Biochemist: What are we starting from? I have a winged helix-turn-helix domain-containing protein from Micrococcales and a 72-residue minibinder.

The target is: MPNWEGFMIPTLRVLDDGIVRHWREFQPLVADAARLTETQKQEMLPSGSQVKYENRIGWAVSFLTNVGALSRPKRGHYTITDAGRQLISLFPGGVRERDIRRAPGWLRGVR

The starting binder is: ESFRARVLRRLRNLLESVPPSYTRIRRRLRRLIRRVERGEIDVGRIRRFGKMLEDRFGFQDQIEQVLELVNQ

Predicted starting complex, target first:
């Protein structure tokens, strides 16, 4: 099972068509894009409060929105930005938070 | 179930949901949990912490569940 960073590029790819989608709609698509097994899709956080992969995608979405790679036009709805498409181009095999922090100034979209 | 127990459960669920790499947030959350365990239930402090997380990270189920409880 990928950590939360491992869901960043799969999330961007799922949203790359620019359509605004609700997280309930795109999280299963992200799980498939990340090639999760059925066993991994059923795994829960220890408390049983949340599905583990949904938790990890949620943090990836939150971080990507915070750094401008996604936009959130209304509550629970997201789409990709030009900065998000730059991340896919720069890191087609995956990206970590550290990789983004090492790009000072940082993603193109902050201009 | 007591208000203290409900607060503790939601804070512990939130702590569990936060990625391990956010060590400062996790440390602050553990301190907040310890305060509530000792009976120091400061709703205003919990609300400010939850709002800070919401402002910084956006929508997250576990953040919203904490805010829902302390905004009532």
């Amino acid at each position: 099972m990928p950590n939360w960073e491992g869901f960043m590029i799969p999330t961007l790819r799922v949203l790359d068509d620019g359509i605004v989608r609700h997280w309930r709609e795109f999280q299963p698509l992200v799980a498939d894009a990340a090639r999760l097994t059925e066993t991994q899709k059923q795994e829960m956080l220890p408390s049983g409060s949340q599905v583990k992969y949904e938790n990890r995608i949620g943090w990836a979405v939150s971080f990507l929105t915070n750094v401008g790679a996604l936009s959130r036009p209304k509550r629970g709805h997201y789409t990709i930005t030009d900065a998000g498409r730059q991340l896919i181009s720069l890191f087609p095999g995956g990206v970590r938070e550290r990789d983004i922090r090492r790009a000072p100034g940082w993603l193109r979209g902050v201009r | 179930e007591s208000f203290r127990a409900r607060v503790l459960r939601r804070l512990r669920n939130l702590l569990e949901s936060v990625p391990p790499s956010y060590t400062r947030i996790r440390r602050r959350l553990r301190r907040l949990i310890r305060r509530v365990e000792r009976g120091e239930i400061d709703v205003g402090r919990i609300r400010r912490f939850g709002k800070m997380l919401e402002d910084r990270f956006g929508f997250q189920d576990q953040i919203e569940q904490v805010l829902e409880l302390v905004n009532q």

Structural biologist: Every structure and change in binding here is computed, with none measured at the bench. The binder's Val18, Pro19, Phe57 and Gln60 gather around the target's Trp59, while Pro19 and Tyr22 rest on its Trp4. Binder Glu16 lies along the target loop from Leu45 to Ser47 and hydrogen-bonds to Ser47. The backbone of binder Ser17 bonds to target Asn55 and Trp59, and that of binder Phe59 to target Ser62.

Biochemist: What happens in the first trial, S17F?

Structural biologist: It is predicted to destabilize the complex. No reliable pose emerges, so the new contacts are unknown. Ser17, in the binder's first helix, sits within backbone bonding distance of the target, and a phenyl ring may be too bulky there.

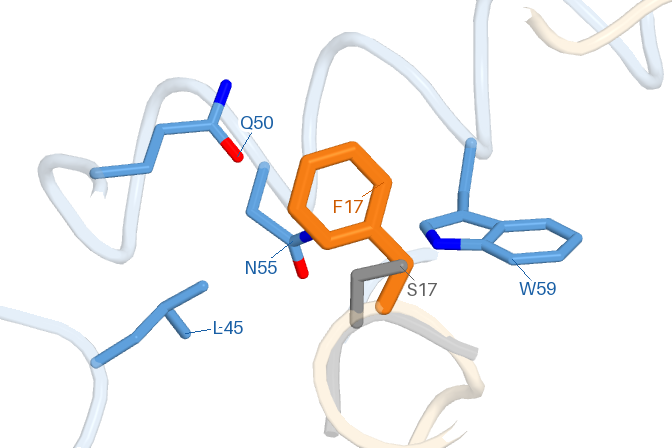
S17F is shown near target Leu45, Gln50, Asn55 and Trp59, with the old side chain gray, the new one orange and target residues blue. In every panel, a dashed line is a polar contact in that particular model; the text counts only contacts that most of the models share.

Biochemist: And E16I+F59W?

Structural biologist: This pair is also predicted to destabilize the complex, again without a trustworthy pose. Isoleucine cannot make Glu16's side-chain hydrogen bonds, and tryptophan enlarges a binder loop residue that lay against target Arg72. Either edit could be responsible.

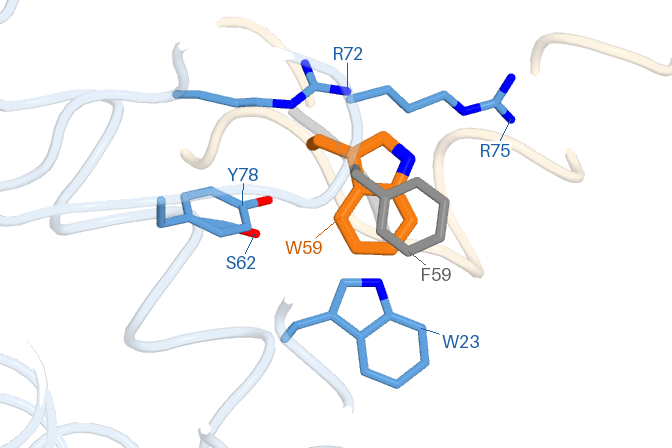
F59W is shown with target Trp23, Ser62, Arg72, Arg75 and Tyr78.

Biochemist: What about E16P?

Structural biologist: The prediction is a less stable complex, with the binder's placement uncertain. Proline removes the carboxylate that bonds to target Ser47, and it may also distort the first helix.

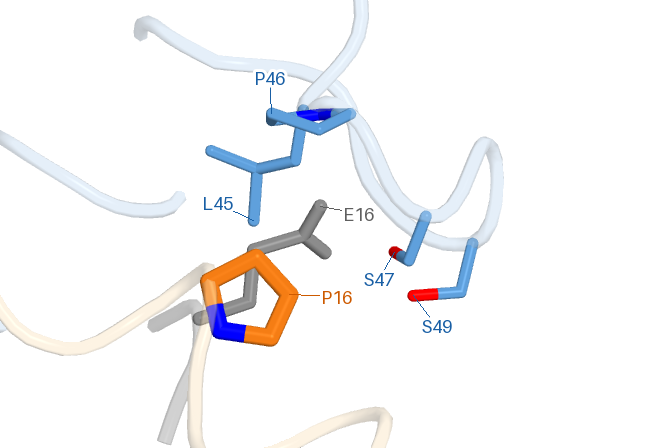
E16P is shown beside target Leu45, Pro46, Ser47 and Ser49.

Biochemist: How does P19A fare?

Structural biologist: It is predicted to destabilize the complex. Pro19, in the loop after the first helix, packs against target Trp4 and Trp59, whereas alanine only grazes Trp4. Proline rings sit well on aromatic faces and stiffen loops, and both benefits are probably lost.

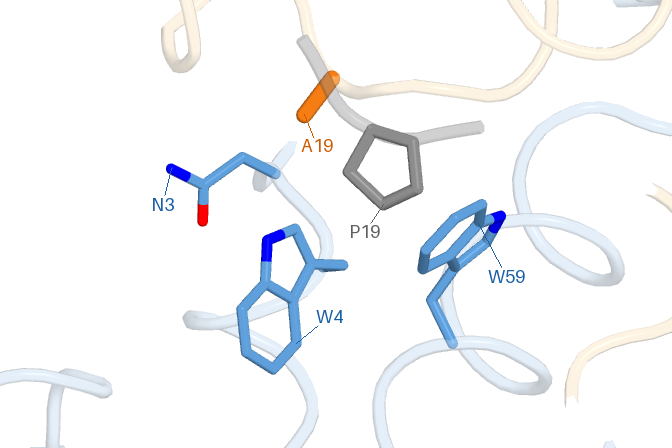
P19A is shown with target Asn3, Trp4 and Trp59.

Biochemist: What comes of P20E+E54Q?

Structural biologist: Together they are predicted to stabilize the complex, and this becomes the working design. Neither original residue had a lasting target contact. Now Glu20, in the binder loop, forms a salt bridge with target Arg56, and Gln54, in the third helix, brushes target Asn66. Binder Ser17 also gains side-chain hydrogen bonds to target Asn55 and Trp59. This trial alone cannot divide the credit between the edits.

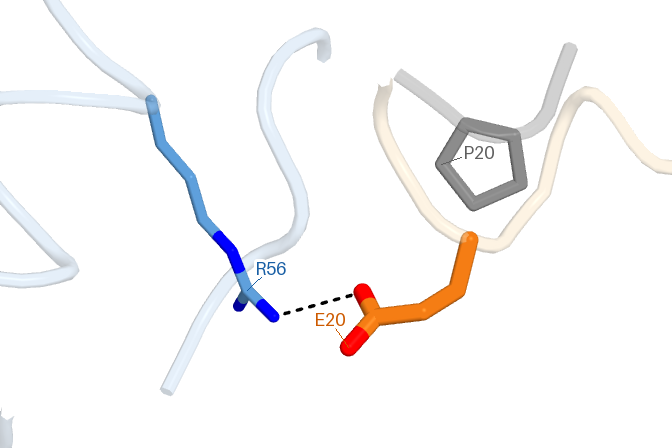
P20E is shown with target Arg56.

Biochemist: On that background, what does S17H do?

Structural biologist: A loss of stability is predicted. Histidine reaches target Leu45, and its backbone bonds to Asn55 and Trp59, but the bonds from the serine hydroxyl disappear. Taken with the phenylalanine result, this suggests the site suits a small polar side chain better than a ring.

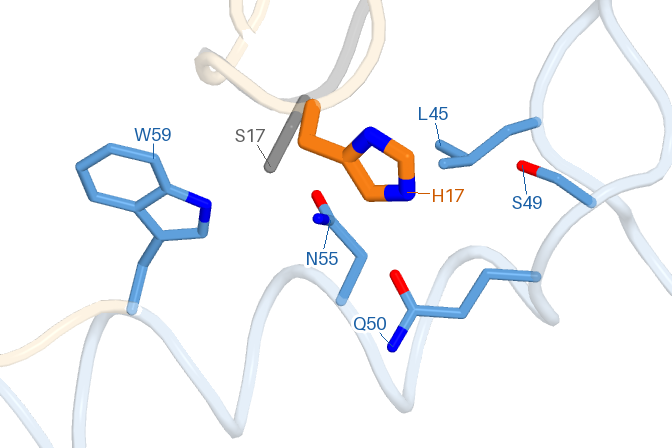
S17H is shown among target Leu45, Ser49, Gln50, Asn55 and Trp59.

Biochemist: And F59H?

Structural biologist: Predicted stability is essentially unchanged, so the working design keeps Phe59. In that design the residue's steady contact is a backbone hydrogen bond to target Ser62, which histidine makes too.

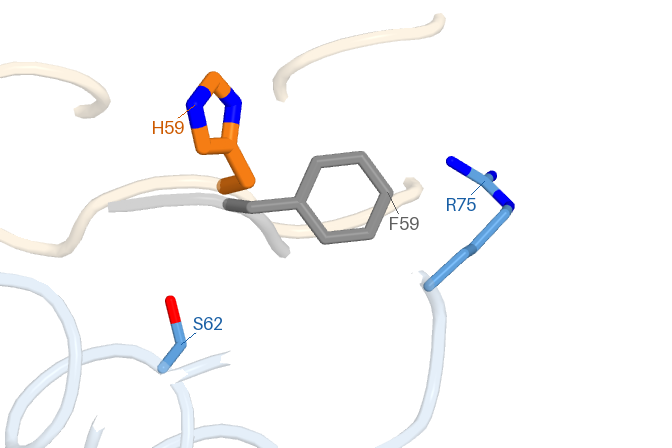
F59H is shown near target Ser62 and Arg75.

Biochemist: How about Q60T?

Structural biologist: That edit is predicted to destabilize the complex. Threonine still packs against target Trp59 from the binder loop, but binder Ile63 loses its contact with that ring, and Ser17 its side-chain bonds. A shorter, branched residue may alter how its neighbours settle around the tryptophan.

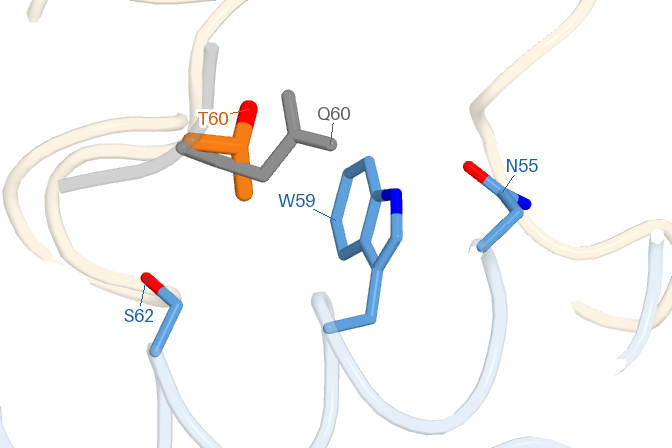
Q60T is shown with target Asn55, Trp59 and Ser62.

Biochemist: What is the result of E16Q?

Structural biologist: The complex is predicted to be less stable. In the working design, Glu16 hydrogen-bonds to the backbone and side chain of target Ser47, and to Ser49. Glutamine merely rests on Ser47, and the backbone bond between binder Phe57 and target Phe63 goes too. Since the two side chains are nearly the same shape, the charged carboxylate, a strong hydrogen-bond acceptor, seems to be what this loop favors.

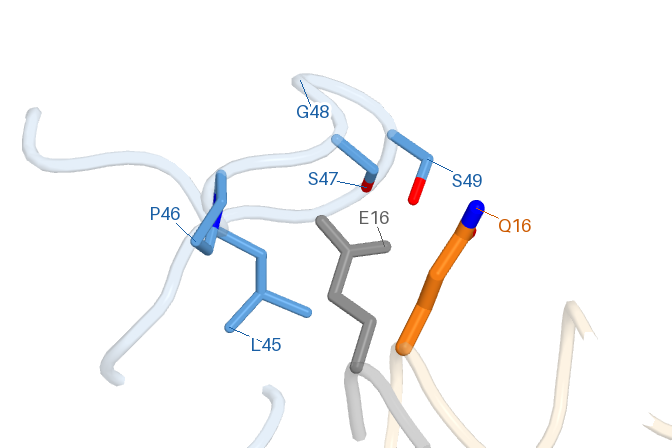
E16Q is shown against the target loop from Leu45 to Ser49.

Biochemist: And the same edit at another position, E20Q?

Structural biologist: It too is predicted to destabilize the complex. The salt bridge to target Arg56 vanishes, and glutamine finds no steady partner. That suggests the negative charge contributes in this working design.

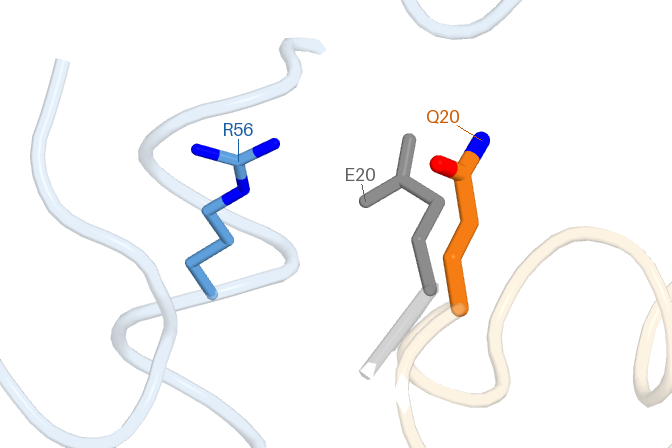
E20Q is shown with target Arg56.

Biochemist: What does F59I give?

Structural biologist: It is predicted to leave stability about where it was, and it is not kept. Isoleucine preserves the backbone bond to target Ser62, as histidine did, so an aromatic side chain appears unnecessary here.

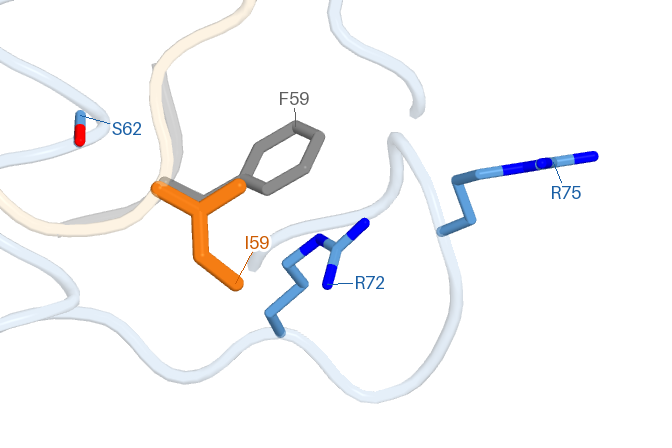
F59I is shown near target Ser62, Arg72 and Arg75.

Biochemist: What about F57A?

Structural biologist: It is predicted to destabilize the complex greatly. Phe57, in the third helix, packs against target Trp4 and Trp59 while its backbone bonds to Ser62 and Phe63. Alanine retains only the Trp59 contact. The binder shifts, losing Ser17's side-chain bonds and Glu20's salt bridge, so the large ring probably holds the wider interface in register.

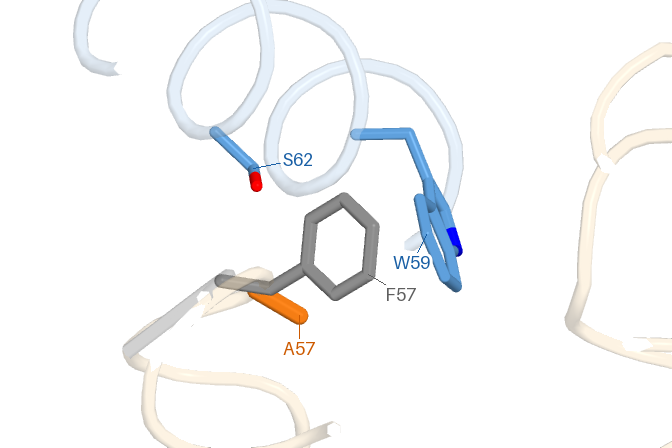
F57A is shown with target Trp59 and Ser62, the old binder superimposed on the new pose.

Biochemist: How does Q54N turn out?

Structural biologist: Destabilization is predicted. The shorter asparagine gives up a glancing contact with target Asn66. Binder Ser17 also loses its side-chain bonds, and Phe57 its backbone bond to target Ser62. So light a local contact does not readily explain those wider changes.

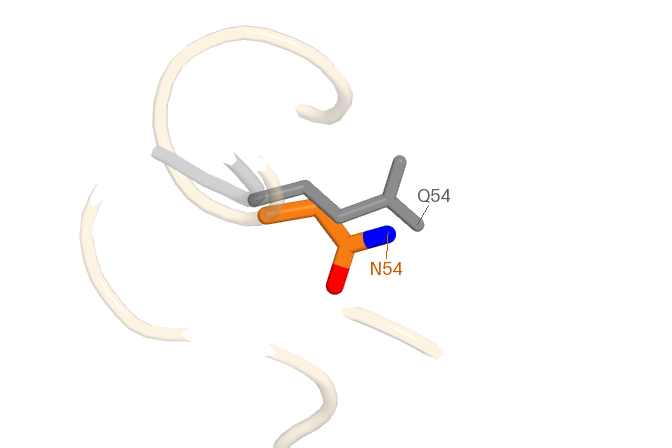
Q54N is shown with no target residue near enough to draw.

Biochemist: And G58M+F59L?

Structural biologist: The combination is predicted to destabilize the complex. Binder Gly58 only skimmed target Ser62 and Asn66, whereas methionine packs against target Trp23, Gly58, Val61 and Tyr78 and makes a backbone bond to Ser62. Leu59 loses its own Ser62 bond and just grazes Trp23. The binder moves, picking up contacts with target Ser49, Trp59 and Arg72 but losing Ser17's side-chain bonds and Glu20's salt bridge. The new contacts apparently fail to repay that loss, though neither edit can be singled out.

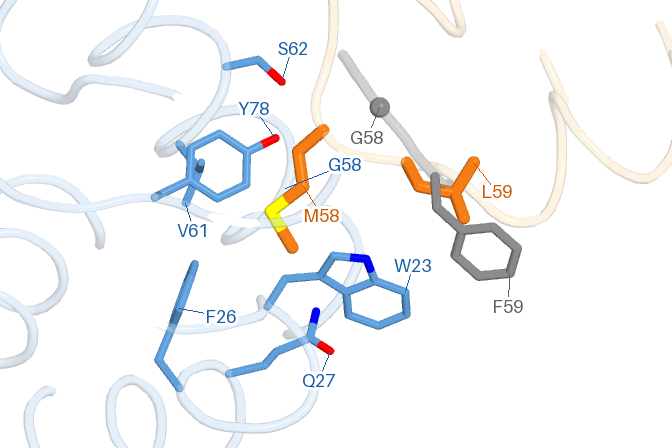
G58M+F59L is shown with target Trp23, Gly58, Val61, Ser62 and Tyr78, the old binder overlaid on the new pose.

Biochemist: What happens with V18L?

Structural biologist: It is predicted to stabilize the complex by a large margin, and it joins the working design. Both valine and leucine pack against target Trp59 from the binder loop, but the longer leucine may cover the indole ring more snugly. The contacts alone don't account for the size of the gain, since binder Glu16 loses its bond to target Ser49, and Phe57 its bond to Ser62.

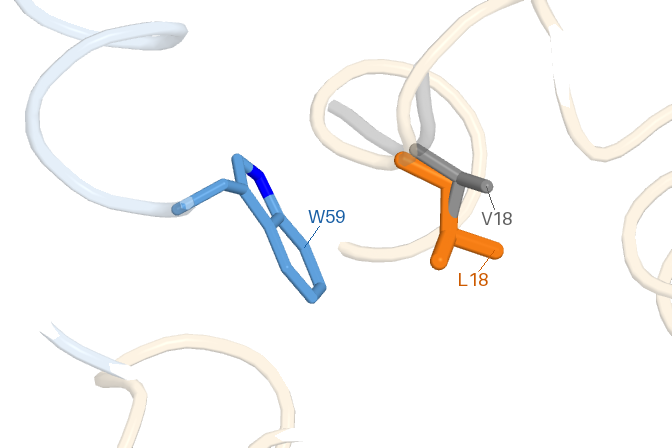
V18L is shown against target Trp59.

Biochemist: And E16L?

Structural biologist: Here the prediction is a sharply destabilized complex. Leucine touches target Ser47 but cannot hydrogen-bond to it through its side chain, and the packing against Leu45 and Pro46 is gone. Despite those nonpolar neighbours, the loop seems to need an acceptor, in keeping with the other edits at this position.

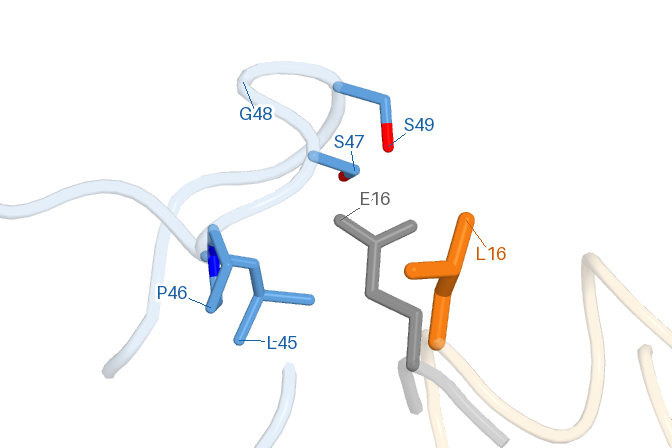
E16L is shown beside the target loop from Leu45 to Ser49.

Biochemist: What does T23P do?

Structural biologist: It is predicted to stabilize the complex and is carried forward. Neither residue makes steady contact with the target from this spot, early in the second helix. Binder Glu16 regains its bond to target Ser49, and the backbones of Phe57 and Gln60 bond to target Ser62, although Glu20's salt bridge is lost. Proline often suits the start of a helix, so it may help indirectly by setting the shape of the preceding loop.

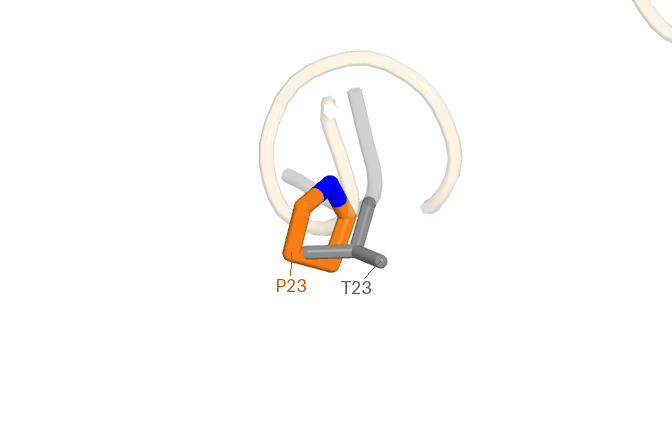
T23P is shown with no target residue close enough to appear.

Biochemist: Which design comes out best overall?

Structural biologist: The one carrying V18L+P20E+T23P+E54Q. Its interface is modelled with confidence, and its complex is predicted to be far more stable than the starting one.

Its sequence is: ESFRARVLRRLRNLLESLPESYPRIRRRLRRLIRRVERGEIDVGRIRRFGKMLQDRFGFQDQIEQVLELVNQ

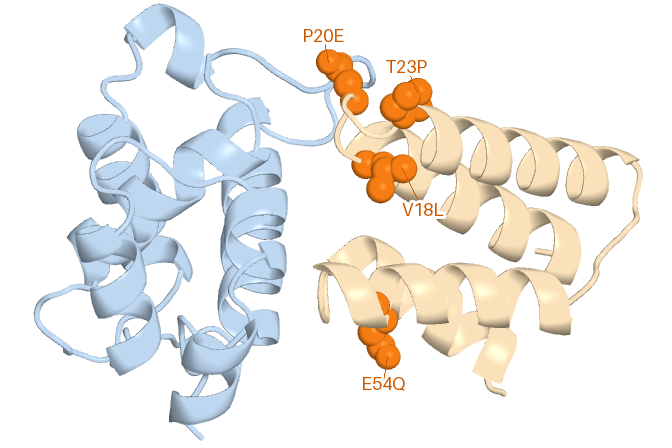
The whole final complex is shown with the target pale blue, the binder pale orange and the side chains that differ from the start as orange spheres.

Biochemist: So what does this target want from a binder?

Structural biologist: The predictions favor close packing around the target's Trp59 and Trp4. Binder Leu14, Leu18, Pro19, Phe57, Gln60 and Ile63 surround Trp59, while Pro19, Tyr22 and Phe57 cover Trp4. They prefer leucine to valine at binder position 18, proline at 19, a large aromatic ring at 57 and glutamine over threonine at 60.

Around that core, they favor glutamate at 16 for the target's Ser47 and Ser49, serine at 17 for its Asn55 and Trp59, and a binder backbone placed to bond with its Ser62 and Phe63. Binder position 59 contributes through its backbone and accepts histidine or isoleucine. Proline at 23 and glutamine over asparagine at 54 seem to help indirectly. Glutamate beats glutamine at 20, though its salt bridge is absent from the final model.

The things to avoid, going by the predictions, are removing the carboxylate at 16, putting a ring at 17, trimming 19 or 57 to alanine, and gaining new contacts at the price of shifting the binder off its existing ones.